Nanobody design against a Xanthomonas GHMP kinase domain protein

A phenylalanine on a helix of the target sat in the middle of the binding site, with a beta strand running nearby. The target was the GHMP kinase C-terminal domain-containing protein of Xanthomonas arboricola pv. pruni, possibly just one domain of it, and the binder was a 124-residue nanobody. All structures and changes in binding described here were computed, and none was measured.

Target sequence: MQSMTIEQLRAANVAGGVAGVTLKGSGGAFLVQIATRSGAQAVLAKARSVEPRRFGNPASAFNVLRDIEGRQGFV

Starting nanobody: QVQLQQSGGGLVQAGGSLRLSCAASGRTSSTDEYGWFRQAPGKEREFVGGIVPAYGYTTYADSVRGRFTISRDDAKATVYLQMNSLKPEDTAVYYCATPSGKDYYIFGRGYDIWGQGTQVTVSS

The two are predicted to dock like this:
């Protein structure tokens, strides 16, 4: 699975390239998976890394998504 | 398993308000996530907004942001869509939906349980 930093996700969202976002439970943590309009799937990664960012609490993941969503939403 | 019963809707003049209801029953487990969609004649169904009550998350399409509000009454297991400052272009059949799985489907695809639909007509 490809990876995407928060900066890449924000840029993809502004460009209208995000088709869906899923908060998926995995091994006692949550991952943010992104479906692109090109049909690719990616996981939200740590800064400057390909390592998946793991959220122990869904609330933290929703805070990140809320920040990325901004005024434009996920469309 | 989970069933969504919609109510509300009707005819209203431009500038008016309506509140739609979506009552959930039969849920045994879930992410407790709901989305509102609408479909105007001759158009594709479009996302209106969504709510994840347990984490205080709401999101809205740009076309309704600032005018529509989604809320949840936990005691009644009911989600509401409050529509203010209605415009003729808001005329559509409105649907509430929820995923059947255990993941959170923030928006887009993954909603597979749907209410029956409620007509909203906004006249000028």
């Amino acid at each position: 699975m490809q990876s995407m930093t928060i900066e890449q996700l924000r840029a993809a969202n502004v460009a209208g390239g995000v088709a869906g976002v899923t908060l998926k439970g995995s091994g006692g943590a949550f991952l943010v998976q992104i479906a692109t309009r090109s049909g690719a799937q990616a996981v939200l990664a740590k800064a400057r890394s390909v390592e998946p960012r793991r959220f122990g609490n869904p609330a933290s993941a929703f805070n990140v998504l809320r920040d990325i969503e901004g005024r434009q939403g996920f469309v | 398993q989970v069933q969504l019963q919609q109510s509300g809707g009707g005819l209203v003049q431009a500038g008016g308000s309506l509140r739609l209801s979506c009552a959930a029953s039969g849920r045994t487990s879930s992410t407790d996530e709901y989305g509102w969609f609408r479909q105007a004649p001759g158009k594709e169904r479009e996302f209106v907004g969504g709510i994840v009550p347990a984490y205080g998350y709401t999101t809205y399409a740009d076309s309704v942001r600032g005018r529509f509000t989604i809320s949840r009454d936990d005691a009644k297991a009911t989600v509401y869509l409050q529509m203010n400052s209605l415009k003729p272009e808001d005329t559509a059949v409105y649907y509430c939906a929820t995923p059947s799985g255990k993941d959170y489907y923030i928006f887009g695809r993954g909603y597979d349980i749907w209410g029956q639909g409620t007509q909203v007509t906004v006249s000028s």

Numbering runs sequentially along each chain and follows no antibody scheme. In the starting model, the binder's CDR2 lay against the target helix carrying Phe62, Leu65, Arg66 and Glu69. Its CDR3 followed the target strand from Ala19 to Lys24 and also reached across to the helix. Every swap was made in the binder, and each mutant was built on and compared with the baseline, meaning the best design so far.

1. Y105S and F107I were made together in CDR3. Tyr105 had rested on the target's Thr22, and Phe107 on its Val18, Ala19, Gly20 and Phe74. The mutant brought no predicted gain or loss, so the baseline stayed. No reliable pose emerged, leaving only a tentative hint that these aromatic rings were dispensable.

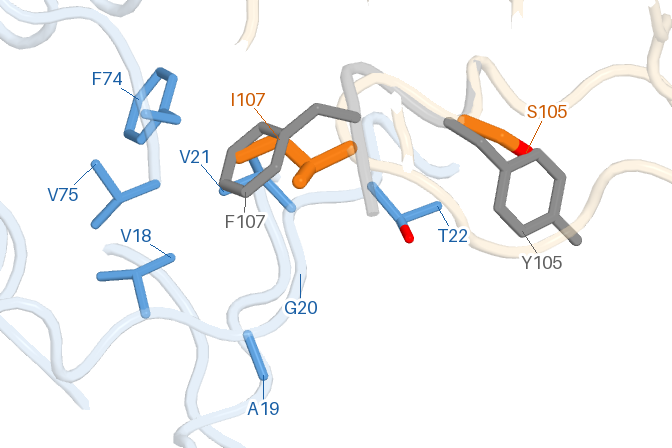
F107I and Y105S near target Val18 to Thr22 and Phe74, with old side chains gray, new ones orange and target residues blue. Each close-up shows one of several predicted models, with close polar atoms joined by dashes; the text follows the consensus of the predictions, so the two can differ.

2. Y104V and Y105R changed neighbouring CDR3 tyrosines. Tyr104 had made a backbone-to-backbone hydrogen bond with the target's Leu23 and packed against Leu23 and Phe62, while Tyr105 lay on Thr22. In summary, the pair was a predicted setback. The complex could not be modelled with confidence. Valine may have been too short to span strand and helix, but the arginine could also have been responsible.

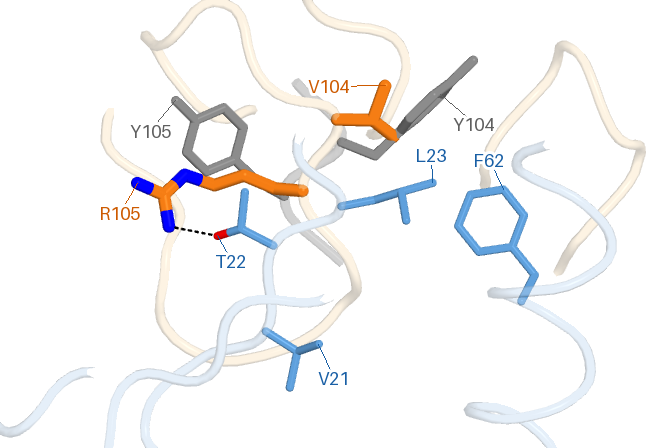
Y104V and Y105R beside target Val21, Thr22, Leu23 and Phe62.

3. T58N in CDR2 was paired with Y104D. Thr58 had only grazed the target's Glu69, whereas Tyr104 lay against Leu23 and Phe62. The calculation suggested poorer binding and gave no dependable pose. Placing a carboxylate against nonpolar side chains costs it its water, which made Asp104 the likelier cause, though the swaps were not separated.

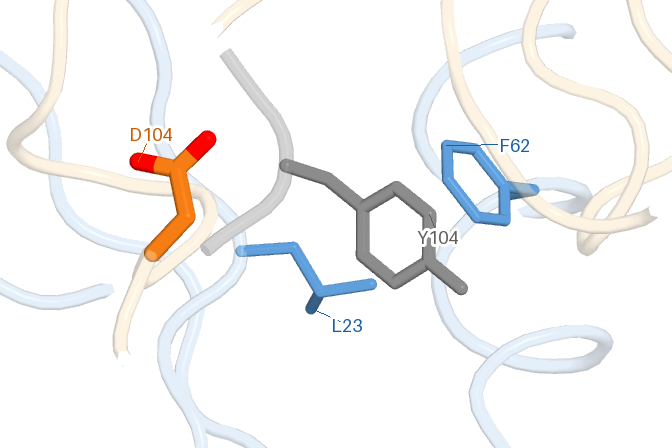
Y104D near target Leu23 and Phe62, with the mutant laid onto the baseline's pose.

4. G56R and I106N altered CDR2 and CDR3 respectively. The backbone of Gly56 had hydrogen-bonded to the target's Arg66. Ile106 had paired its backbone with Val21 and packed against Val21, Phe62 and Leu65. Set against the baseline, predicted binding was about the same, and the mutant was not kept. Arg56 preserved the backbone bond, while Asn106 gave up the old contacts to touch and hydrogen-bond with Thr22. Elsewhere, the binder's Asp103 gained a backbone bond with target Gly25, and its Arg65 lost a salt bridge to target Glu69. Gains and losses may have roughly cancelled.

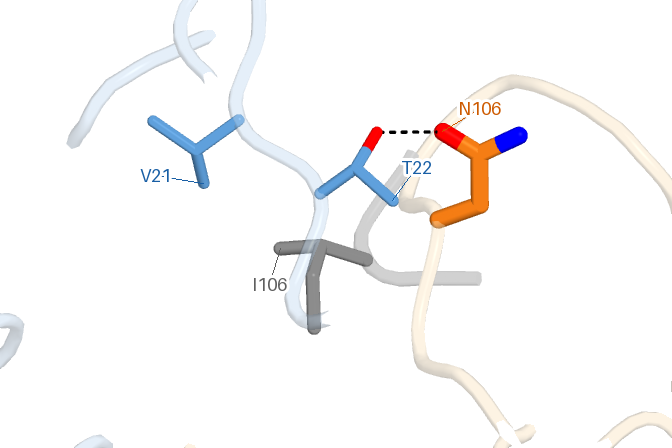
I106N beside target Val21 and Thr22, with the old binder laid onto the new pose.

5. Y104N was made alone, replacing the ring that lay on the target's Leu23 and Phe62. The mutant was dropped, as it was predicted to bind worse. Its pose was uncertain, but the loss belonged to this one position. A small polar amide presumably could not cover the nonpolar surface that tyrosine had covered.

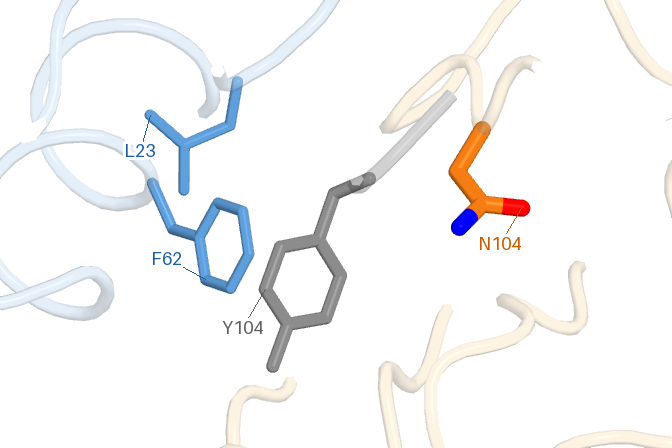
Y104N next to target Leu23 and Phe62.

6. Y104F and Y105D removed the hydroxyl from the ring touching the target's Leu23 and Phe62, and put an acid in place of the ring on Thr22. The computed result was a setback, without a trustworthy pose. Either the hydroxyl mattered or aspartate was poorly tolerated next door. This mutant could not show whether phenylalanine alone would have served.

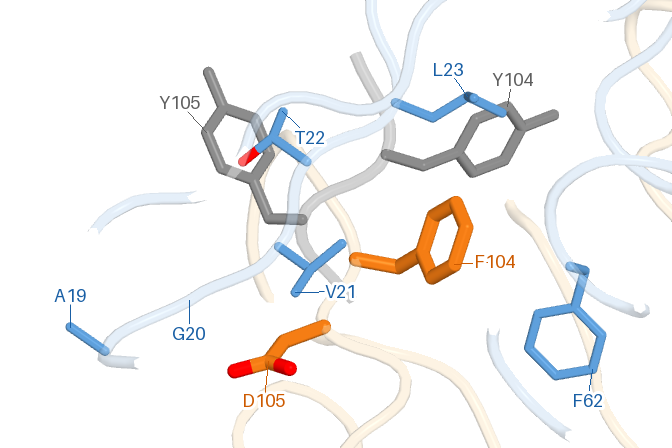
Y104F and Y105D with target Ala19 to Leu23 and Phe62.

7. Y104K put a flexible, positively charged chain in place of the tyrosine on the target's Leu23 and Phe62. Modelling suggested poorer binding and settled on no clear pose. Lysine had length but no flat face, so reach alone seemed insufficient here.

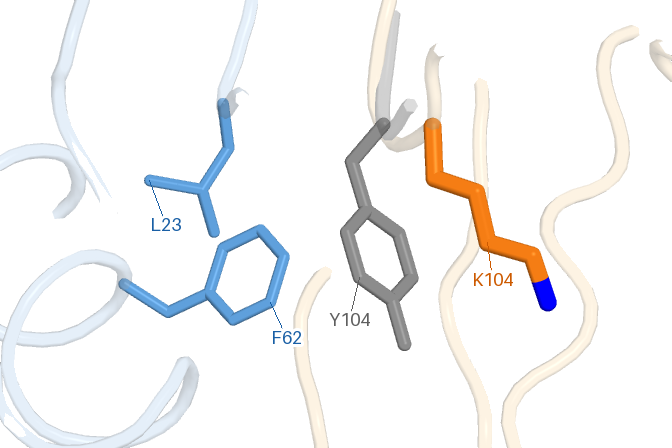
Y104K next to target Leu23 and Phe62.

8. D103S and Y104P changed adjacent CDR3 residues. Asp103 had touched the target's Thr22 and formed a salt bridge with Lys24, and Tyr104 had paired its backbone with Leu23. Against the baseline, predicted binding was inferior. The new contacts could not be established, but serine has no charge to offer Lys24, and proline lacks both an aromatic ring and a backbone NH. Either swap could have loosened the loop from the strand.

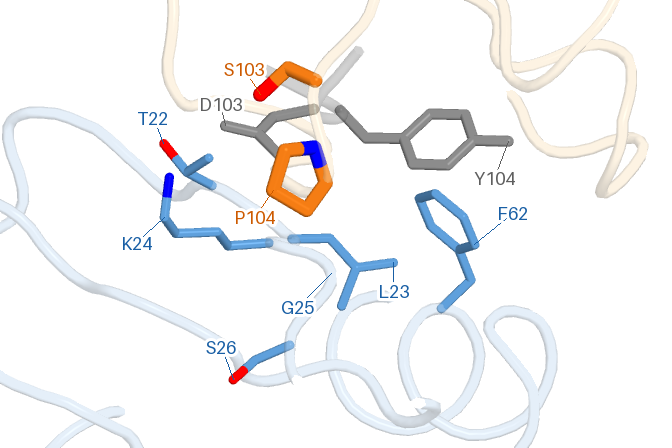
Y104P and D103S near target Thr22 to Ser26 and Phe62, with the mutant laid onto the baseline's pose.

9. D103G and I106F replaced the salt-bridge partner of the target's Lys24 and the isoleucine lodged among Val21, Phe62 and Leu65. This mutant was dropped for weaker predicted binding, and its placement was unresolved. Glycine removed the charge and probably made the loop more flexible, while phenylalanine may have crowded the space between strand and helix.

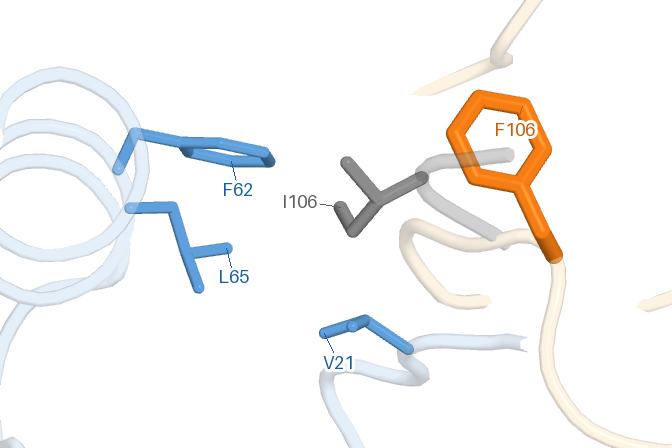
I106F among target Val21, Phe62 and Leu65, with the mutant laid onto the baseline's pose.

10. E33Q in CDR1 accompanied Y57F in CDR2. Glu33 had made no stable contact with the target. Tyr57 had packed on the target's Phe62, Leu65 and Arg66 and hydrogen-bonded to Glu69. The pair was a predicted improvement and became the baseline. Gln33 also stayed off the target, and Phe57 packed on Phe62 and Leu65 without the hydrogen bond. A purely nonpolar ring may have suited this face of the helix, although an indirect effect of removing the charge at 33 could not be excluded.

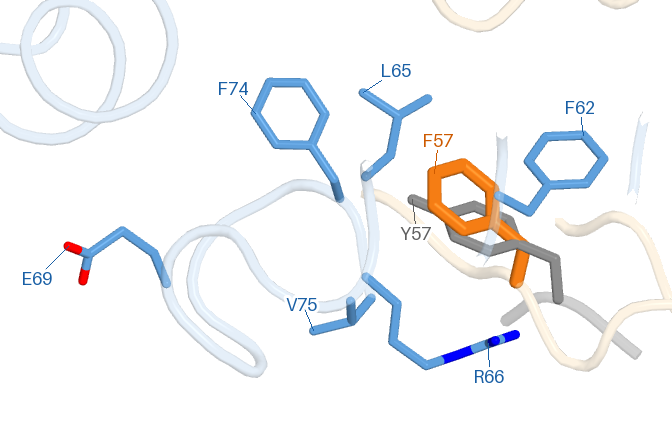
Y57F with target Phe62, Leu65, Arg66 and Glu69.

11. Y55L changed a CDR2 residue whose ring lay over the target's Pro58, Ala59 and Phe62, and whose backbone now bonded to Arg66. The computation suggested poorer binding, with no convincing pose. Leucine is also hydrophobic, so the loss pointed to tyrosine's size or shape. Aromatic rings often stack well against proline.

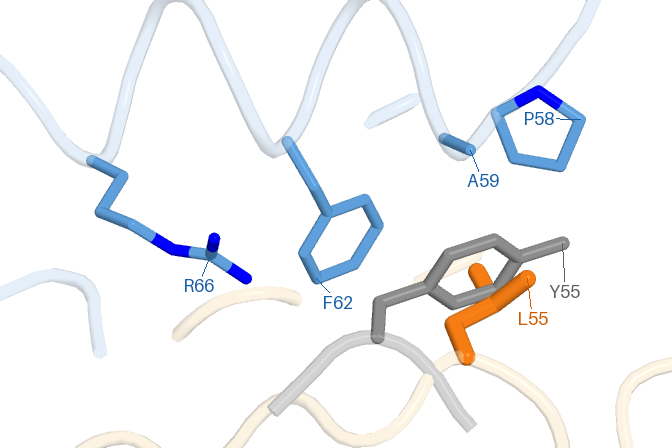
Y55L near target Pro58, Ala59, Phe62 and Arg66.

12. T59V in CDR2 was combined with F107M in CDR3. In this baseline, Thr59 only brushed the target's Phe74, and Phe107 lay on Ala19, Gly20 and Val21. Predicted binding was far superior, and both swaps were carried forward. Val59 packed on Glu69 and Phe74. Met107 packed on Gly20, Val21, Phe74 and Val75 and made a backbone bond with Val21, while the binder's Asp62 also reached Val75. Replacing a hydroxyl with a methyl, and a rigid ring with a flexible chain, plausibly let the target's nonpolar tail settle closer. Neither swap could be credited alone.

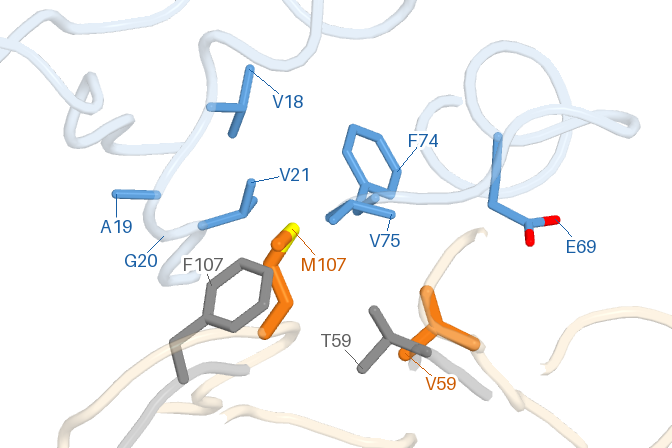
F107M and T59V with target Val18 to Val21, Glu69, Phe74 and Val75.

13. Y104R replaced a tyrosine that now touched the target's Pro58 as well as Leu23 and Phe62, and still bonded to the Leu23 backbone. The mutant was dropped, with far worse predicted binding and no credible pose. Arginine has a flat end, but its charge was probably unwelcome among these nonpolar residues.

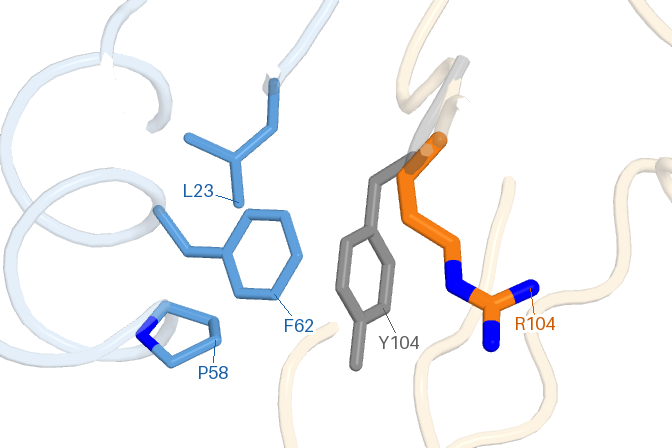
Y104R among target Leu23, Pro58 and Phe62.

14. V52L and Y55D both lay in CDR2. Val52 had touched the target's Phe62, and Tyr55 had covered Pro58, Ala59 and Phe62 while bonding to Arg66 through its backbone. The predicted setback was large. Leu52 still reached Phe62, but Asp55 made no lasting contact. The binder also lost the backbone bonds from Gly56 to target Arg66 and from Met107 to target Val21. Together with Y55L, this suggested that losing the ring was the main harm, though Leu52 may have contributed.

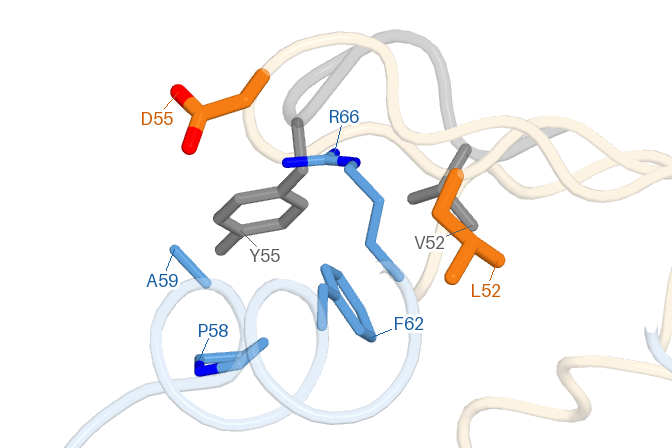
Y55D and V52L near target Pro58, Ala59, Phe62 and Arg66.

15. F57I and I106M exchanged hydrophobic residues for others. Phe57 had lain on the target's Phe62, Leu65 and Arg66, and Ile106 on Val21, Phe62 and Leu65, with its backbone bonded to Val21. The calculation suggested much poorer binding and left the pose in doubt. Both swaps reshaped the packing around the same helix residues, so fit seemed to matter beyond hydrophobicity.

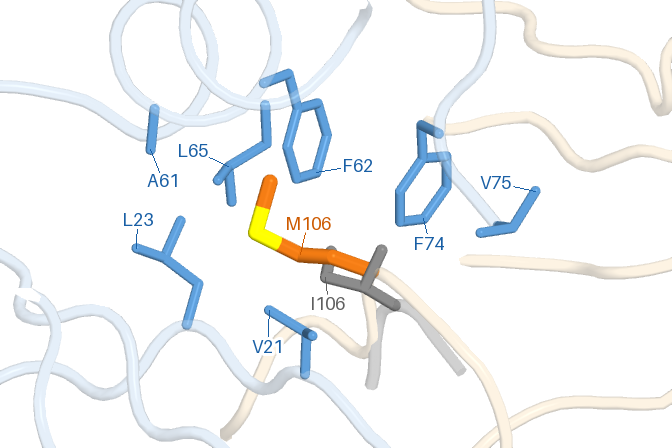
I106M among target Val21, Leu23, Phe62 and Leu65.

16. Y105I was made alone, replacing the CDR3 ring that rested on the target's Thr22. Compared with the baseline, predicted binding was superior, and the swap was kept. Ile105 itself made only glancing contact with Val21, Thr22 and Phe62, but the pose shifted. The binder's Ile106 gained target Leu23, Met107 gained Val18, and the Thr58 backbone bonded to Arg66. Meanwhile Tyr55 left Phe62, and both it and Gly56 lost their bonds to Arg66. The benefit was probably indirect, with a beta-branched residue favouring an extended loop that seated its neighbours better.

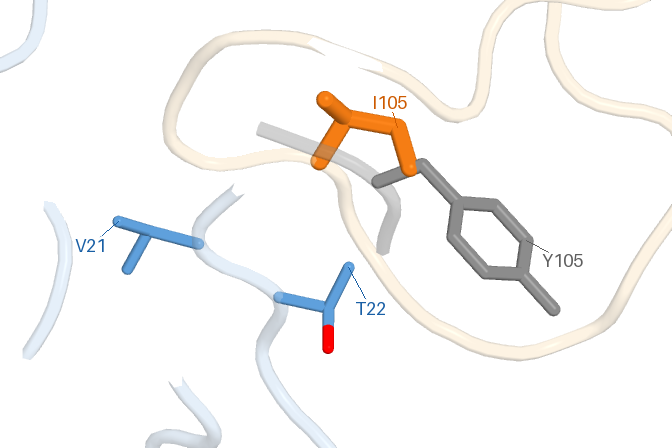
Y105I beside target Val21 and Thr22.

That last mutant was the best design, carrying E33Q, Y57F, T59V, Y105I and F107M. It was predicted to bind far better than the starting nanobody, and its interface was modelled with confidence.

Final nanobody: QVQLQQSGGGLVQAGGSLRLSCAASGRTSSTDQYGWFRQAPGKEREFVGGIVPAYGFTVYADSVRGRFTISRDDAKATVYLQMNSLKPEDTAVYYCATPSGKDYIIMGRGYDIWGQGTQVTVSS

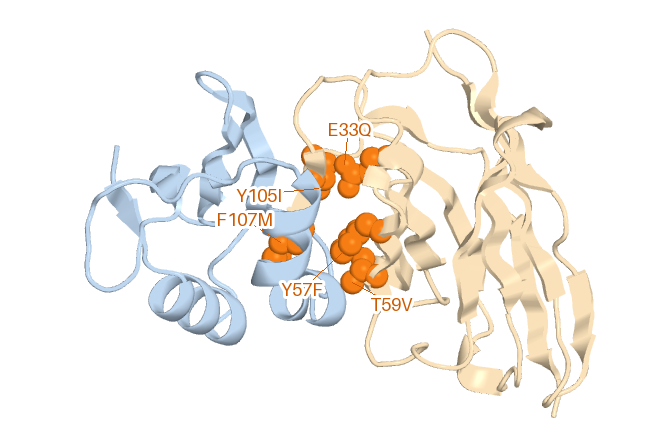
The whole final complex, with the target pale blue, the binder pale orange and the side chains that differ from the start as orange spheres.

The predictions favoured a CDR3 that paired its backbone with the target strand, through Tyr104 to Leu23, Ile106 and Met107 to Val21, and Arg109 to Ala19. They favoured tyrosine at binder position 104, against the target's Leu23, Pro58 and Phe62, and isoleucine at 106 between strand and helix, although asparagine there was tolerated in one double mutant. Isoleucine was preferred to tyrosine at 105. The best design also kept Asp103 opposite the target's Lys24 and placed flexible, nonpolar Met107 against Val18, Val21, Ile68 and Gln72.

Along the target helix, the predictions favoured the binder's Tyr55 over Pro58 and Ala59, Val52 and Phe57 around Phe62, and Val59 beside Glu69, though the evidence for the last three came from paired swaps. They argued against small polar or charged residues at 104, against losing the ring at 55, and, less firmly, against removing the acid at 103 or putting phenylalanine or methionine at 106.